# Mutating a minibinder against a bacterial DNA transformation protein

The target was a DNA transformation protein from Alphaproteobacteria, or possibly one domain of it.

Target sequence: MSISDADIAFAKELFAPLGGVTHRKMFGGICLYRDGDIFALVSSEGQIYLKALGNVASTMADDGSSQFHNMPYWSLPDSALDDPEAACDLARISMASLS

The starting design was a helical minibinder of 63 residues.

Starting sequence: NPGLSAFEIGIRILDENDIDDPSKYSNEELLEAFSKSQKSGGYSEEQVKKLLKRFLKQVRAPQ

Predicted complex (target, then binder):
Amino acid sequence: MSISDADIAFAKELFAPLGGVTHRKMFGGICLYRDGDIFALVSSEGQIYLKALGNVASTMADDGSSQFHNMPYWSLPDSALDDPEAACDLARISMASLS
Amino acid sequence: NPGLSAFEIGIRILDENDIDDPSKYSNEELLEAFSKSQKSGGYSEEQVKKLLKRFLKQVRAPQ
Repeated sequence: MSISDADIAFAKELFAPLGGVTHRKMFGGICLYRDGDIFALVSSEGQIYLKALGNVASTMADDGSSQFHNMPYWSLPDSALDDPEAACDLARISMASLS
Repeated sequence: NPGLSAFEIGIRILDENDIDDPSKYSNEELLEAFSKSQKSGGYSEEQVKKLLKRFLKQVRAPQ
């Protein structure tokens, strides 16, 4: 199963306000980068995950996000899917947890 | 590993080898990473070869 062009376009538009966003299609999904550093992935089913560590990952888990198979990727809340400002705010917070 | 998709296997291999942007790596480095993870992860040689062939084609494709 491969990610649809619609799911790719949706994820890129959602995070476009971050600036500096690129993607790479691989393994049937995509990885999203900001200034060359991976910050998100979109699975072949179209589920968006943010890379997060520490307290941010714990908060996302407590708020109901699912972990992508024991890796440091946590599902984007459904409430952010139609709210680019919220999605980008969370992406900035999650990226900050990586440093 | 039964039940894992190509995406799940591929992302796990990149994460295990600290590869964020595969375009920054040679084919030899990527082959080594996939081979190492195939052995430790218990994936079949055929799974990893198929995944790697598709992956290298995508990484090296013109933009």

The site spanned several target strands and their connecting loops. Binder helix 1 lay against the target's Leu41, Phe68 and Met71, the loop after it ran past the target's Arg24 and Tyr33, and helix 3 met the target's Met26 and Phe27.

All structures and outcomes here were computed, and none was measured at the bench. Each variant was made from, and compared with, the best design up to that point, called the reference. Mutations always refer to the binder.

## 1. F7L

F7L was predicted to bind worse and was dropped. In helix 1, Phe7 had rested against the target's Phe27, Gly29, Leu41, Val42, Ser43 and Phe68, with a hydrogen bond between its backbone and that of Phe27. The leucine variant could not be placed reliably, so the smaller, nonaromatic side chain may have filled this broad pocket poorly.

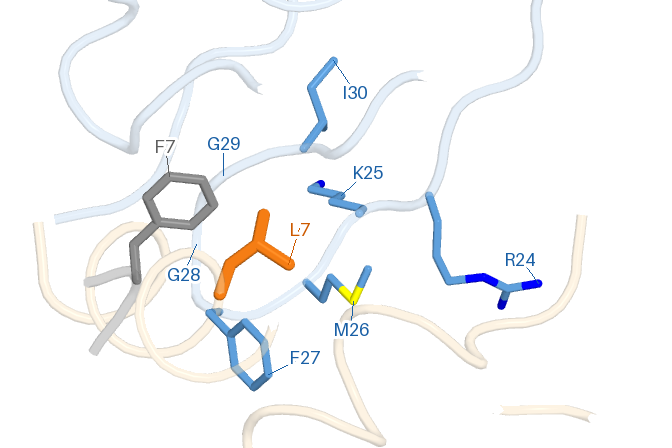
F7L laid onto the earlier design's pose, with the old side chain in gray, the new one in orange and target residues Arg24 to Ile30 in blue. Here and below, any dashes link polar atoms that lie close in one sampled model; the text counts only contacts that most of the models share.

## 2. D15T and Q58E

With D15T and Q58E, the modelled interface improved, and the variant became the reference. In helix 1, Thr15 packed against the target's Met71 and Pro72, which aspartate had only grazed. In helix 3, Glu58 kept the hydrogen bond to the target's Phe27 backbone and added contact with Met26, while binder Arg54 settled against Phe27. Either mutation could have been responsible.

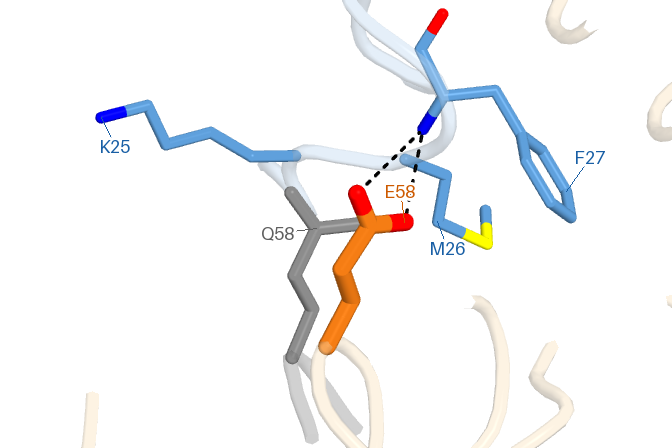
Q58E beside target Lys25, Met26 and Phe27.

## 3. E58K

Predicted affinity was lower with E58K, so Glu58 stayed. Lysine lost the contact with the target's Met26 and the hydrogen bond to the Phe27 backbone, and merely brushed Arg24 and Lys25. Binder Thr15 also slipped off target Met71. A positive side chain was probably a poor neighbour for those basic target residues.

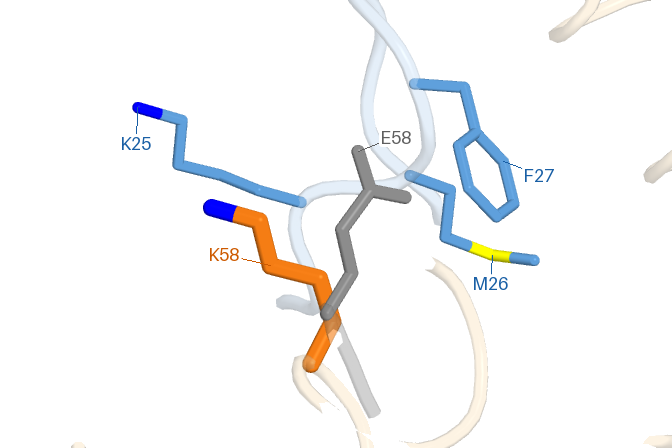
E58K with target Lys25, Met26 and Phe27.

## 4. R54E

R54E made the modelled interaction stronger and was carried forward. The contacts did not explain this. Arg54 in helix 3 had leaned on the target's Phe27, whereas glutamate made no lasting contact, and binder Glu58 lost its hold on target Met26 and Phe27. Less positive charge near the target's Arg24 and Lys25 was one possible benefit.

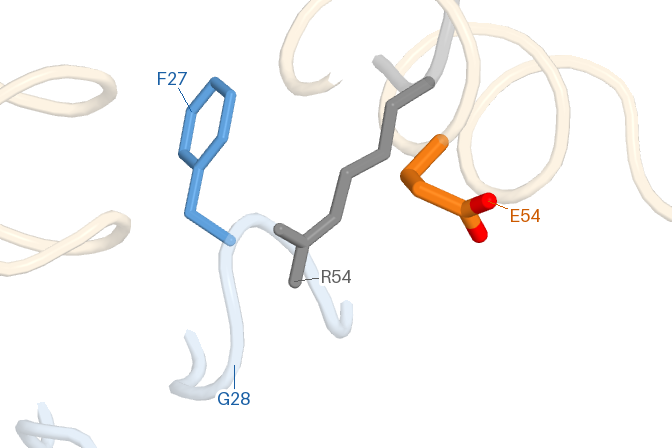
R54E near target Phe27 and Gly28.

## 5. D21I

The modelled interface deteriorated with D21I, and the reference was unchanged. Asp21, in the loop after helix 1, had formed a salt bridge with the target's Arg24. Isoleucine lay against target Gly36 instead, and binder Pro22 lost contact with Arg24. The hydrophobic side chain apparently offered too little in exchange for a polar interaction.

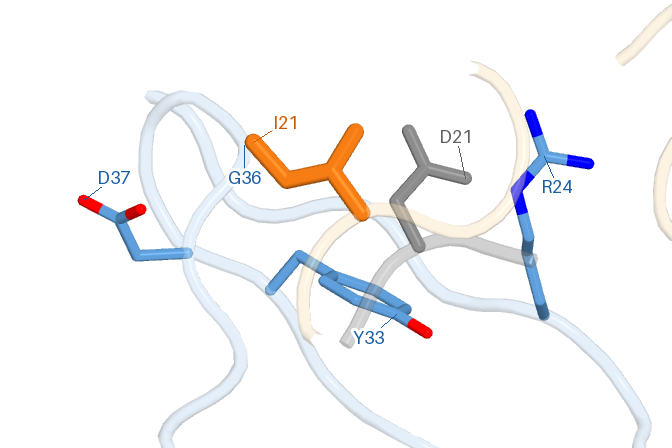
D21I among target Arg24, Tyr33, Gly36 and Asp37.

## 6. P22W

P22W was predicted to bind far worse and was discarded. The loop residue Pro22 had nestled against the target's Arg24 and Met26, but with tryptophan no dependable binding arrangement emerged. The large ring system may not have fitted, or the loop may have needed proline's rigidity.

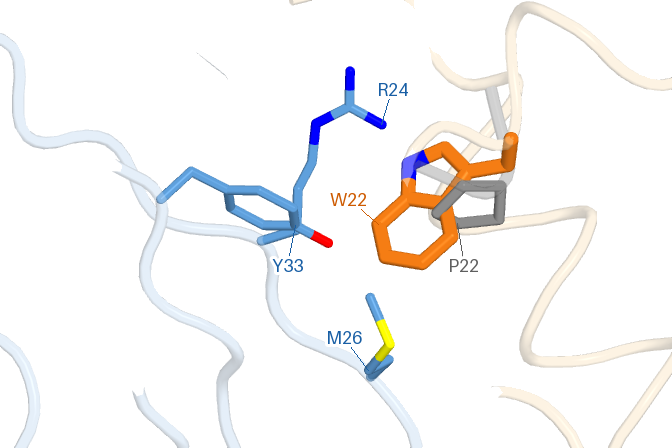
P22W with target Arg24, Met26 and Tyr33.

## 7. D21N

Predicted affinity was higher with D21N, which became the reference. Asparagine gave up the salt bridge to the target's Arg24, but packed against Tyr33 and hydrogen-bonded to the Gly36 backbone. Binder Pro22 left target Arg24, and binder Asp20 lost a salt bridge to target Lys51. Since both isoleucine and asparagine removed the charge, their different outcomes may have reflected the amide's ability to donate a hydrogen bond.

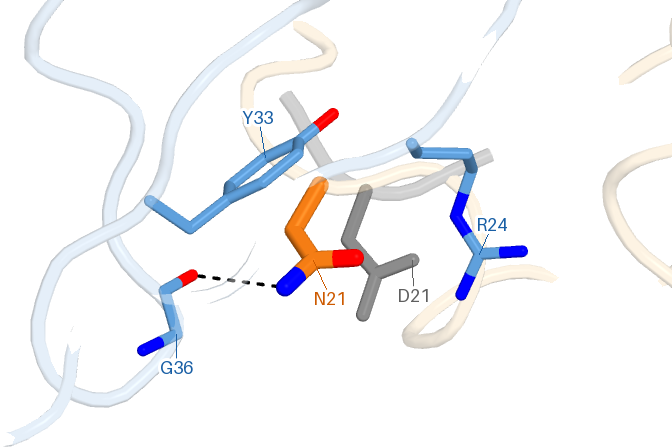
D21N alongside target Arg24, Tyr33 and Gly36.

## 8. V59I

V59I improved the modelled interface and was kept. This helix 3 residue retained its backbone hydrogen bond to the target's Arg24, and the longer side chain now packed against that arginine too. The extra methyl group plausibly bridged a small gap.

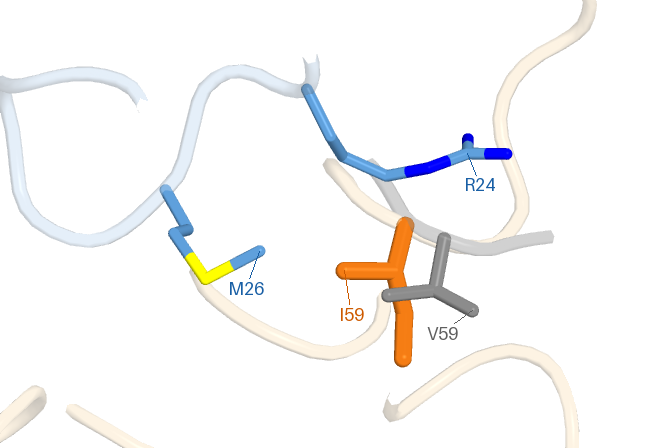
V59I next to target Arg24 and Met26.

## 9. T15D

The reversion T15D weakened the modelled interaction, so threonine was retained. Both side chains touched the target's Met71, and the contacts alone did not distinguish them. A charged carboxylate probably suited that nonpolar surface less well than threonine with its methyl group. This suggested that D15T had contributed in variant 2.

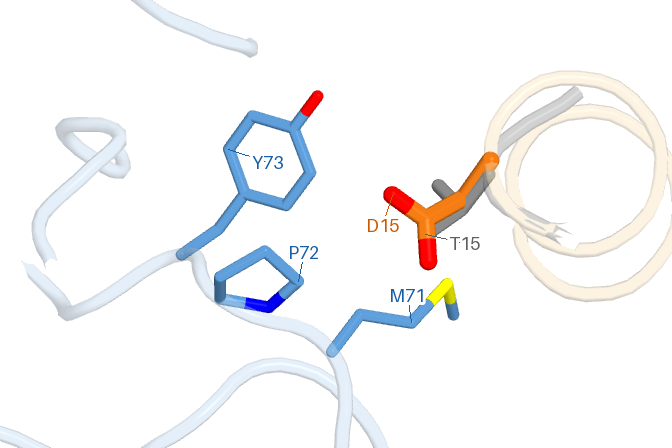
T15D facing target Met71, Pro72 and Tyr73.

## 10. A6P and D20A

The variant with A6P and D20A was predicted to bind better and became the reference. Position 6 in helix 1 only skimmed the target's Phe27, before and after. In the loop, Asp20 had touched target Ile38 and made a backbone hydrogen bond to Tyr33, but sat close to the like charge of Asp37. Ala20 removed that charge and paired its backbone with that of Ile38.

Binder Ile11, Asn21 and Pro22 gained packing against target Tyr73, Gly36 and Tyr33, respectively. Pro22 left target Met26, and binder Ile59 lost its hydrogen bond to Arg24. Relief of repulsion was a plausible explanation, though the mutations were not tested separately.

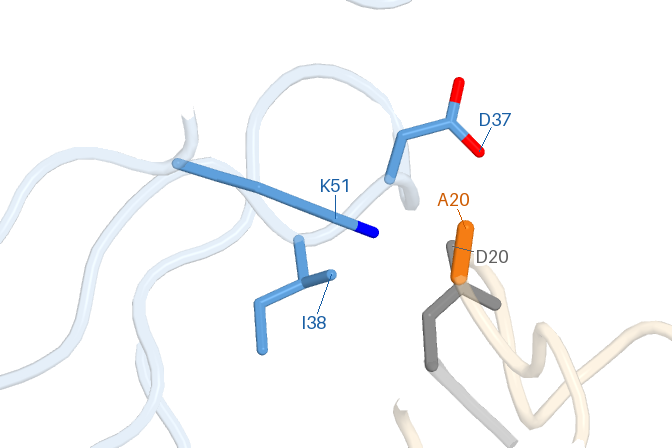
D20A with target Asp37, Ile38 and Lys51.

## 11. F7Y and I59V

F7Y with I59V left predicted affinity about the same, and neither was adopted. Tyr7 kept most of phenylalanine's contacts and added hydrogen bonds to the backbone of target Ile30 and Val42. Val59 largely withdrew from target Arg24, while binder Glu58 gained contact with Met26. The pocket appeared to accept tyrosine, although a gain at one position could have masked a loss at the other.

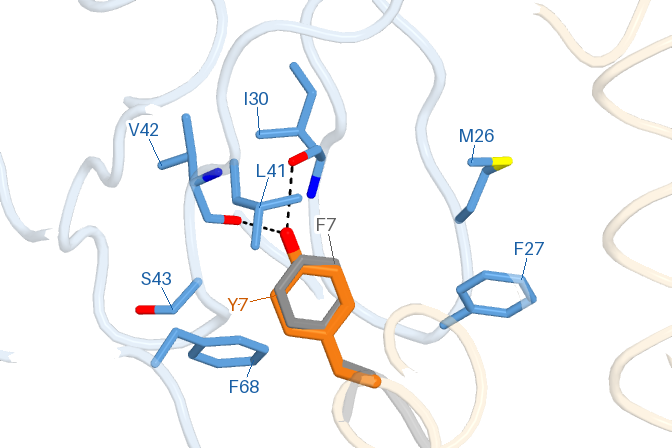
F7Y amid target Met26, Phe27, Ile30, Leu41, Val42, Ser43 and Phe68.

## 12. F7Y and R12M

With F7Y and R12M, the modelled interaction became much weaker, and the pair was rejected. No reliable pose remained to inspect. Arg12 in helix 1 had packed against the target's Met71 and hydrogen-bonded to the His69 backbone, a bond that methionine's side chain could not supply. Because Tyr7 had been accommodated in variant 11, R12M was the likelier cause, though it was not tested alone.

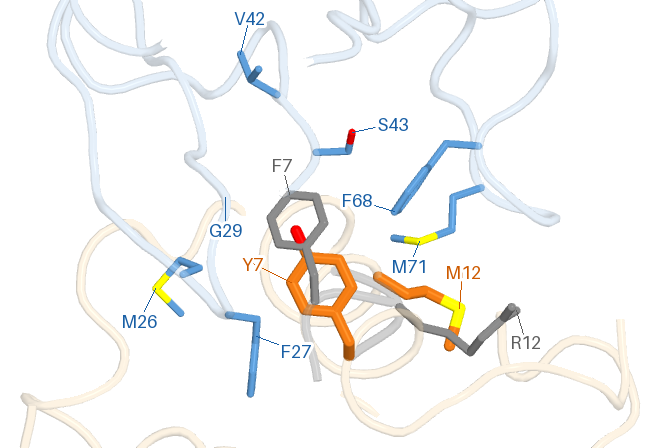
F7Y and R12M, with target Phe27, Val42, Ser43, Phe68 and Met71 among the residues drawn.

## 13. A20L

A20L made no appreciable difference to the modelled interface, and Ala20 stayed. Leucine preserved the main-chain hydrogen bond with the target's Ile38 and added no packing. This loop position seemed to work through its backbone, with little to gain from a larger side chain.

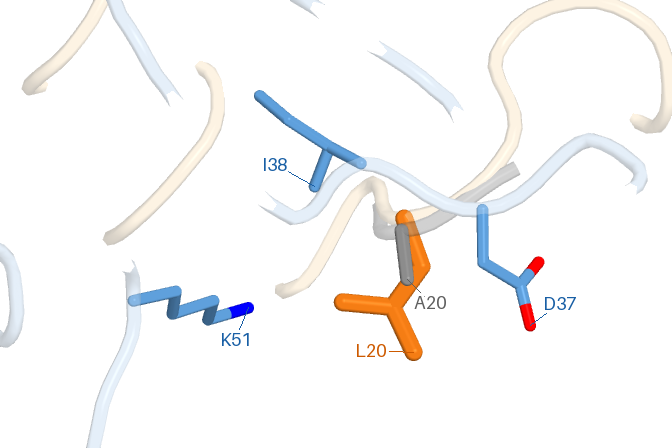
A20L near target Asp37, Ile38 and Lys51.

## 14. E8Q

E8Q was predicted to bind about as well as the reference and was not kept. In helix 1, both glutamate and glutamine touched and hydrogen-bonded to the target's His69, and glutamine also reached Phe68. The negative charge appeared dispensable when a similar polar group took its place.

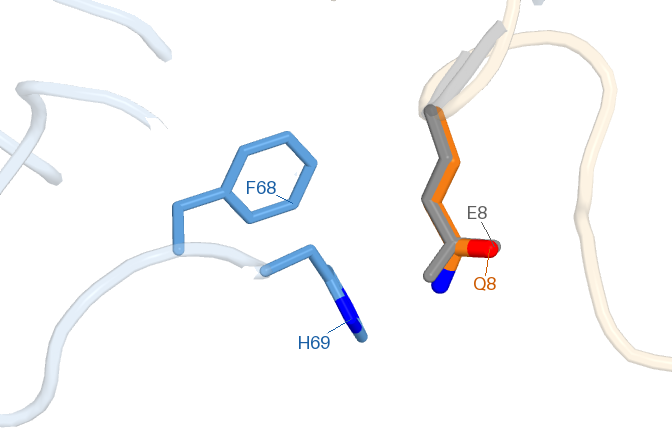
E8Q beside target Phe68 and His69.

## 15. E58Q and A61S

Together, E58Q and A61S raised predicted affinity and gave a new reference. Gln58 kept the backbone hydrogen bond to target Arg24 and the packing against Arg24 and Lys25, while trading a bond to the Lys25 backbone for contact with Met26. In the binder's tail, Ser61 made a backbone hydrogen bond to Arg24 where alanine had made no stable contact, and Gln63 also reached that arginine.

Binder Leu14 lost contact with target Phe27, and binder Asn21 lost its bond to Gly36. Closer engagement of the tail may have outweighed these losses, but neither mutation could be credited individually.

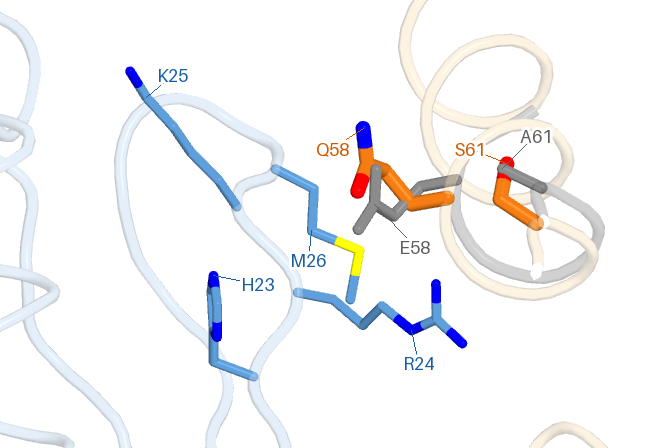
E58Q and A61S along target His23, Arg24, Lys25 and Met26.

## 16. A20L and Q58L

Predicted affinity was far lower with A20L and Q58L, and both were dropped. Ala20 had paired with the target's Ile38 backbone and Gln58 had lain along Arg24, Lys25 and Met26, but the variant found no convincing pose. As A20L alone had been neutral in an earlier reference, suspicion fell on Q58L. Branched, nonpolar leucine may have been ill suited to this partly charged strand.

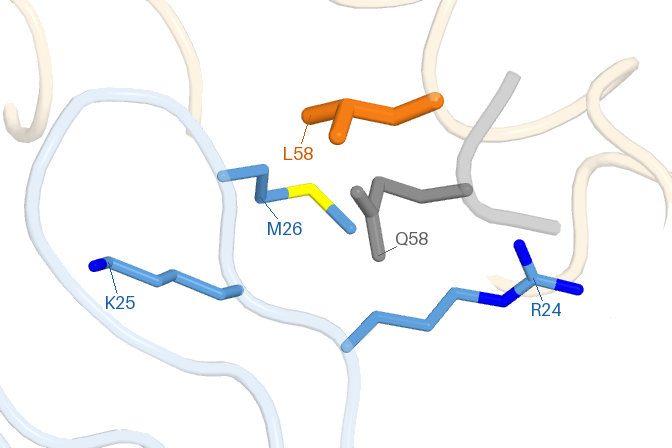
Q58L with target Arg24, Lys25 and Met26.

## 17. N21K and P22S

The modelled interface deteriorated sharply with N21K and P22S, leaving the reference in place. Asn21 had rested against the target's Gly36 and Pro22 against Tyr33, whereas the variant could not be positioned with confidence. A long, charged lysine, a more flexible loop without proline, or both could have been responsible.

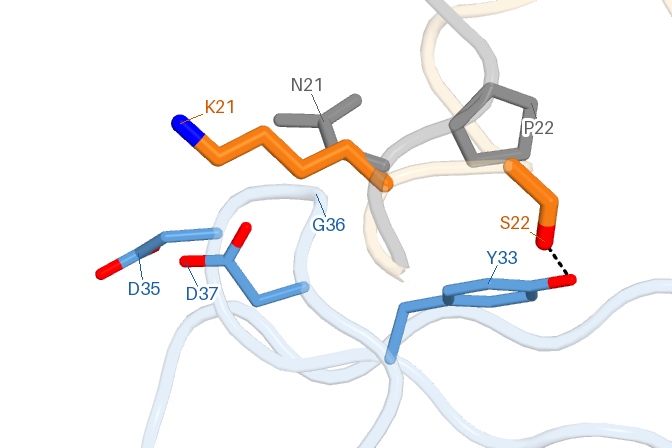
N21K and P22S near target Tyr33, Asp35, Gly36 and Asp37.

## What the predictions favored

Variant 15 was the best design overall, with a confidently modelled interface and far higher predicted affinity than the start. It carried A6P, D15T, D20A, D21N, R54E, V59I and A61S, with position 58 back at glutamine.

Final sequence: NPGLSPFEIGIRILTENDIANPSKYSNEELLEAFSKSQKSGGYSEEQVKKLLKEFLKQIRSPQ

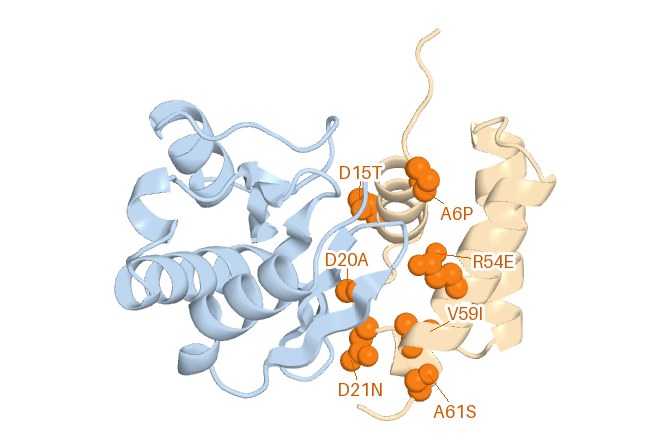
The final complex, with the target in pale blue, the binder in pale orange and side chains that differ from the start as orange spheres.

On binder helix 1, the predictions favored an aromatic ring at position 7, in the pocket lined by target Phe27, Leu41 and Phe68, with Ile11 packed alongside. They accepted glutamate or glutamine at position 8 against target His69, and preferred threonine to aspartate at position 15 beside Met71. Arg12 appeared worth preserving.

In the binder loop, they favored an uncharged residue at position 20 with its backbone paired to target Ile38, asparagine at position 21 near Gly36, and proline at position 22 against Tyr33.

On helix 3, binder Leu51, Phe55 and, in the final model, Glu54 covered the target's Met26 and Phe27 patch. The predictions favored glutamate over arginine at position 54, glutamine or glutamate at 58, and isoleucine at 59. The tail bearing Ser61 completed the contact with target Arg24.

The single mutations they disfavored were leucine at binder position 7, aspartate at 15, isoleucine at 21, tryptophan at 22 and lysine at 58. Methionine at 12, leucine at 58, and lysine at 21 with serine at 22 also looked best avoided, though that evidence came only from paired mutations.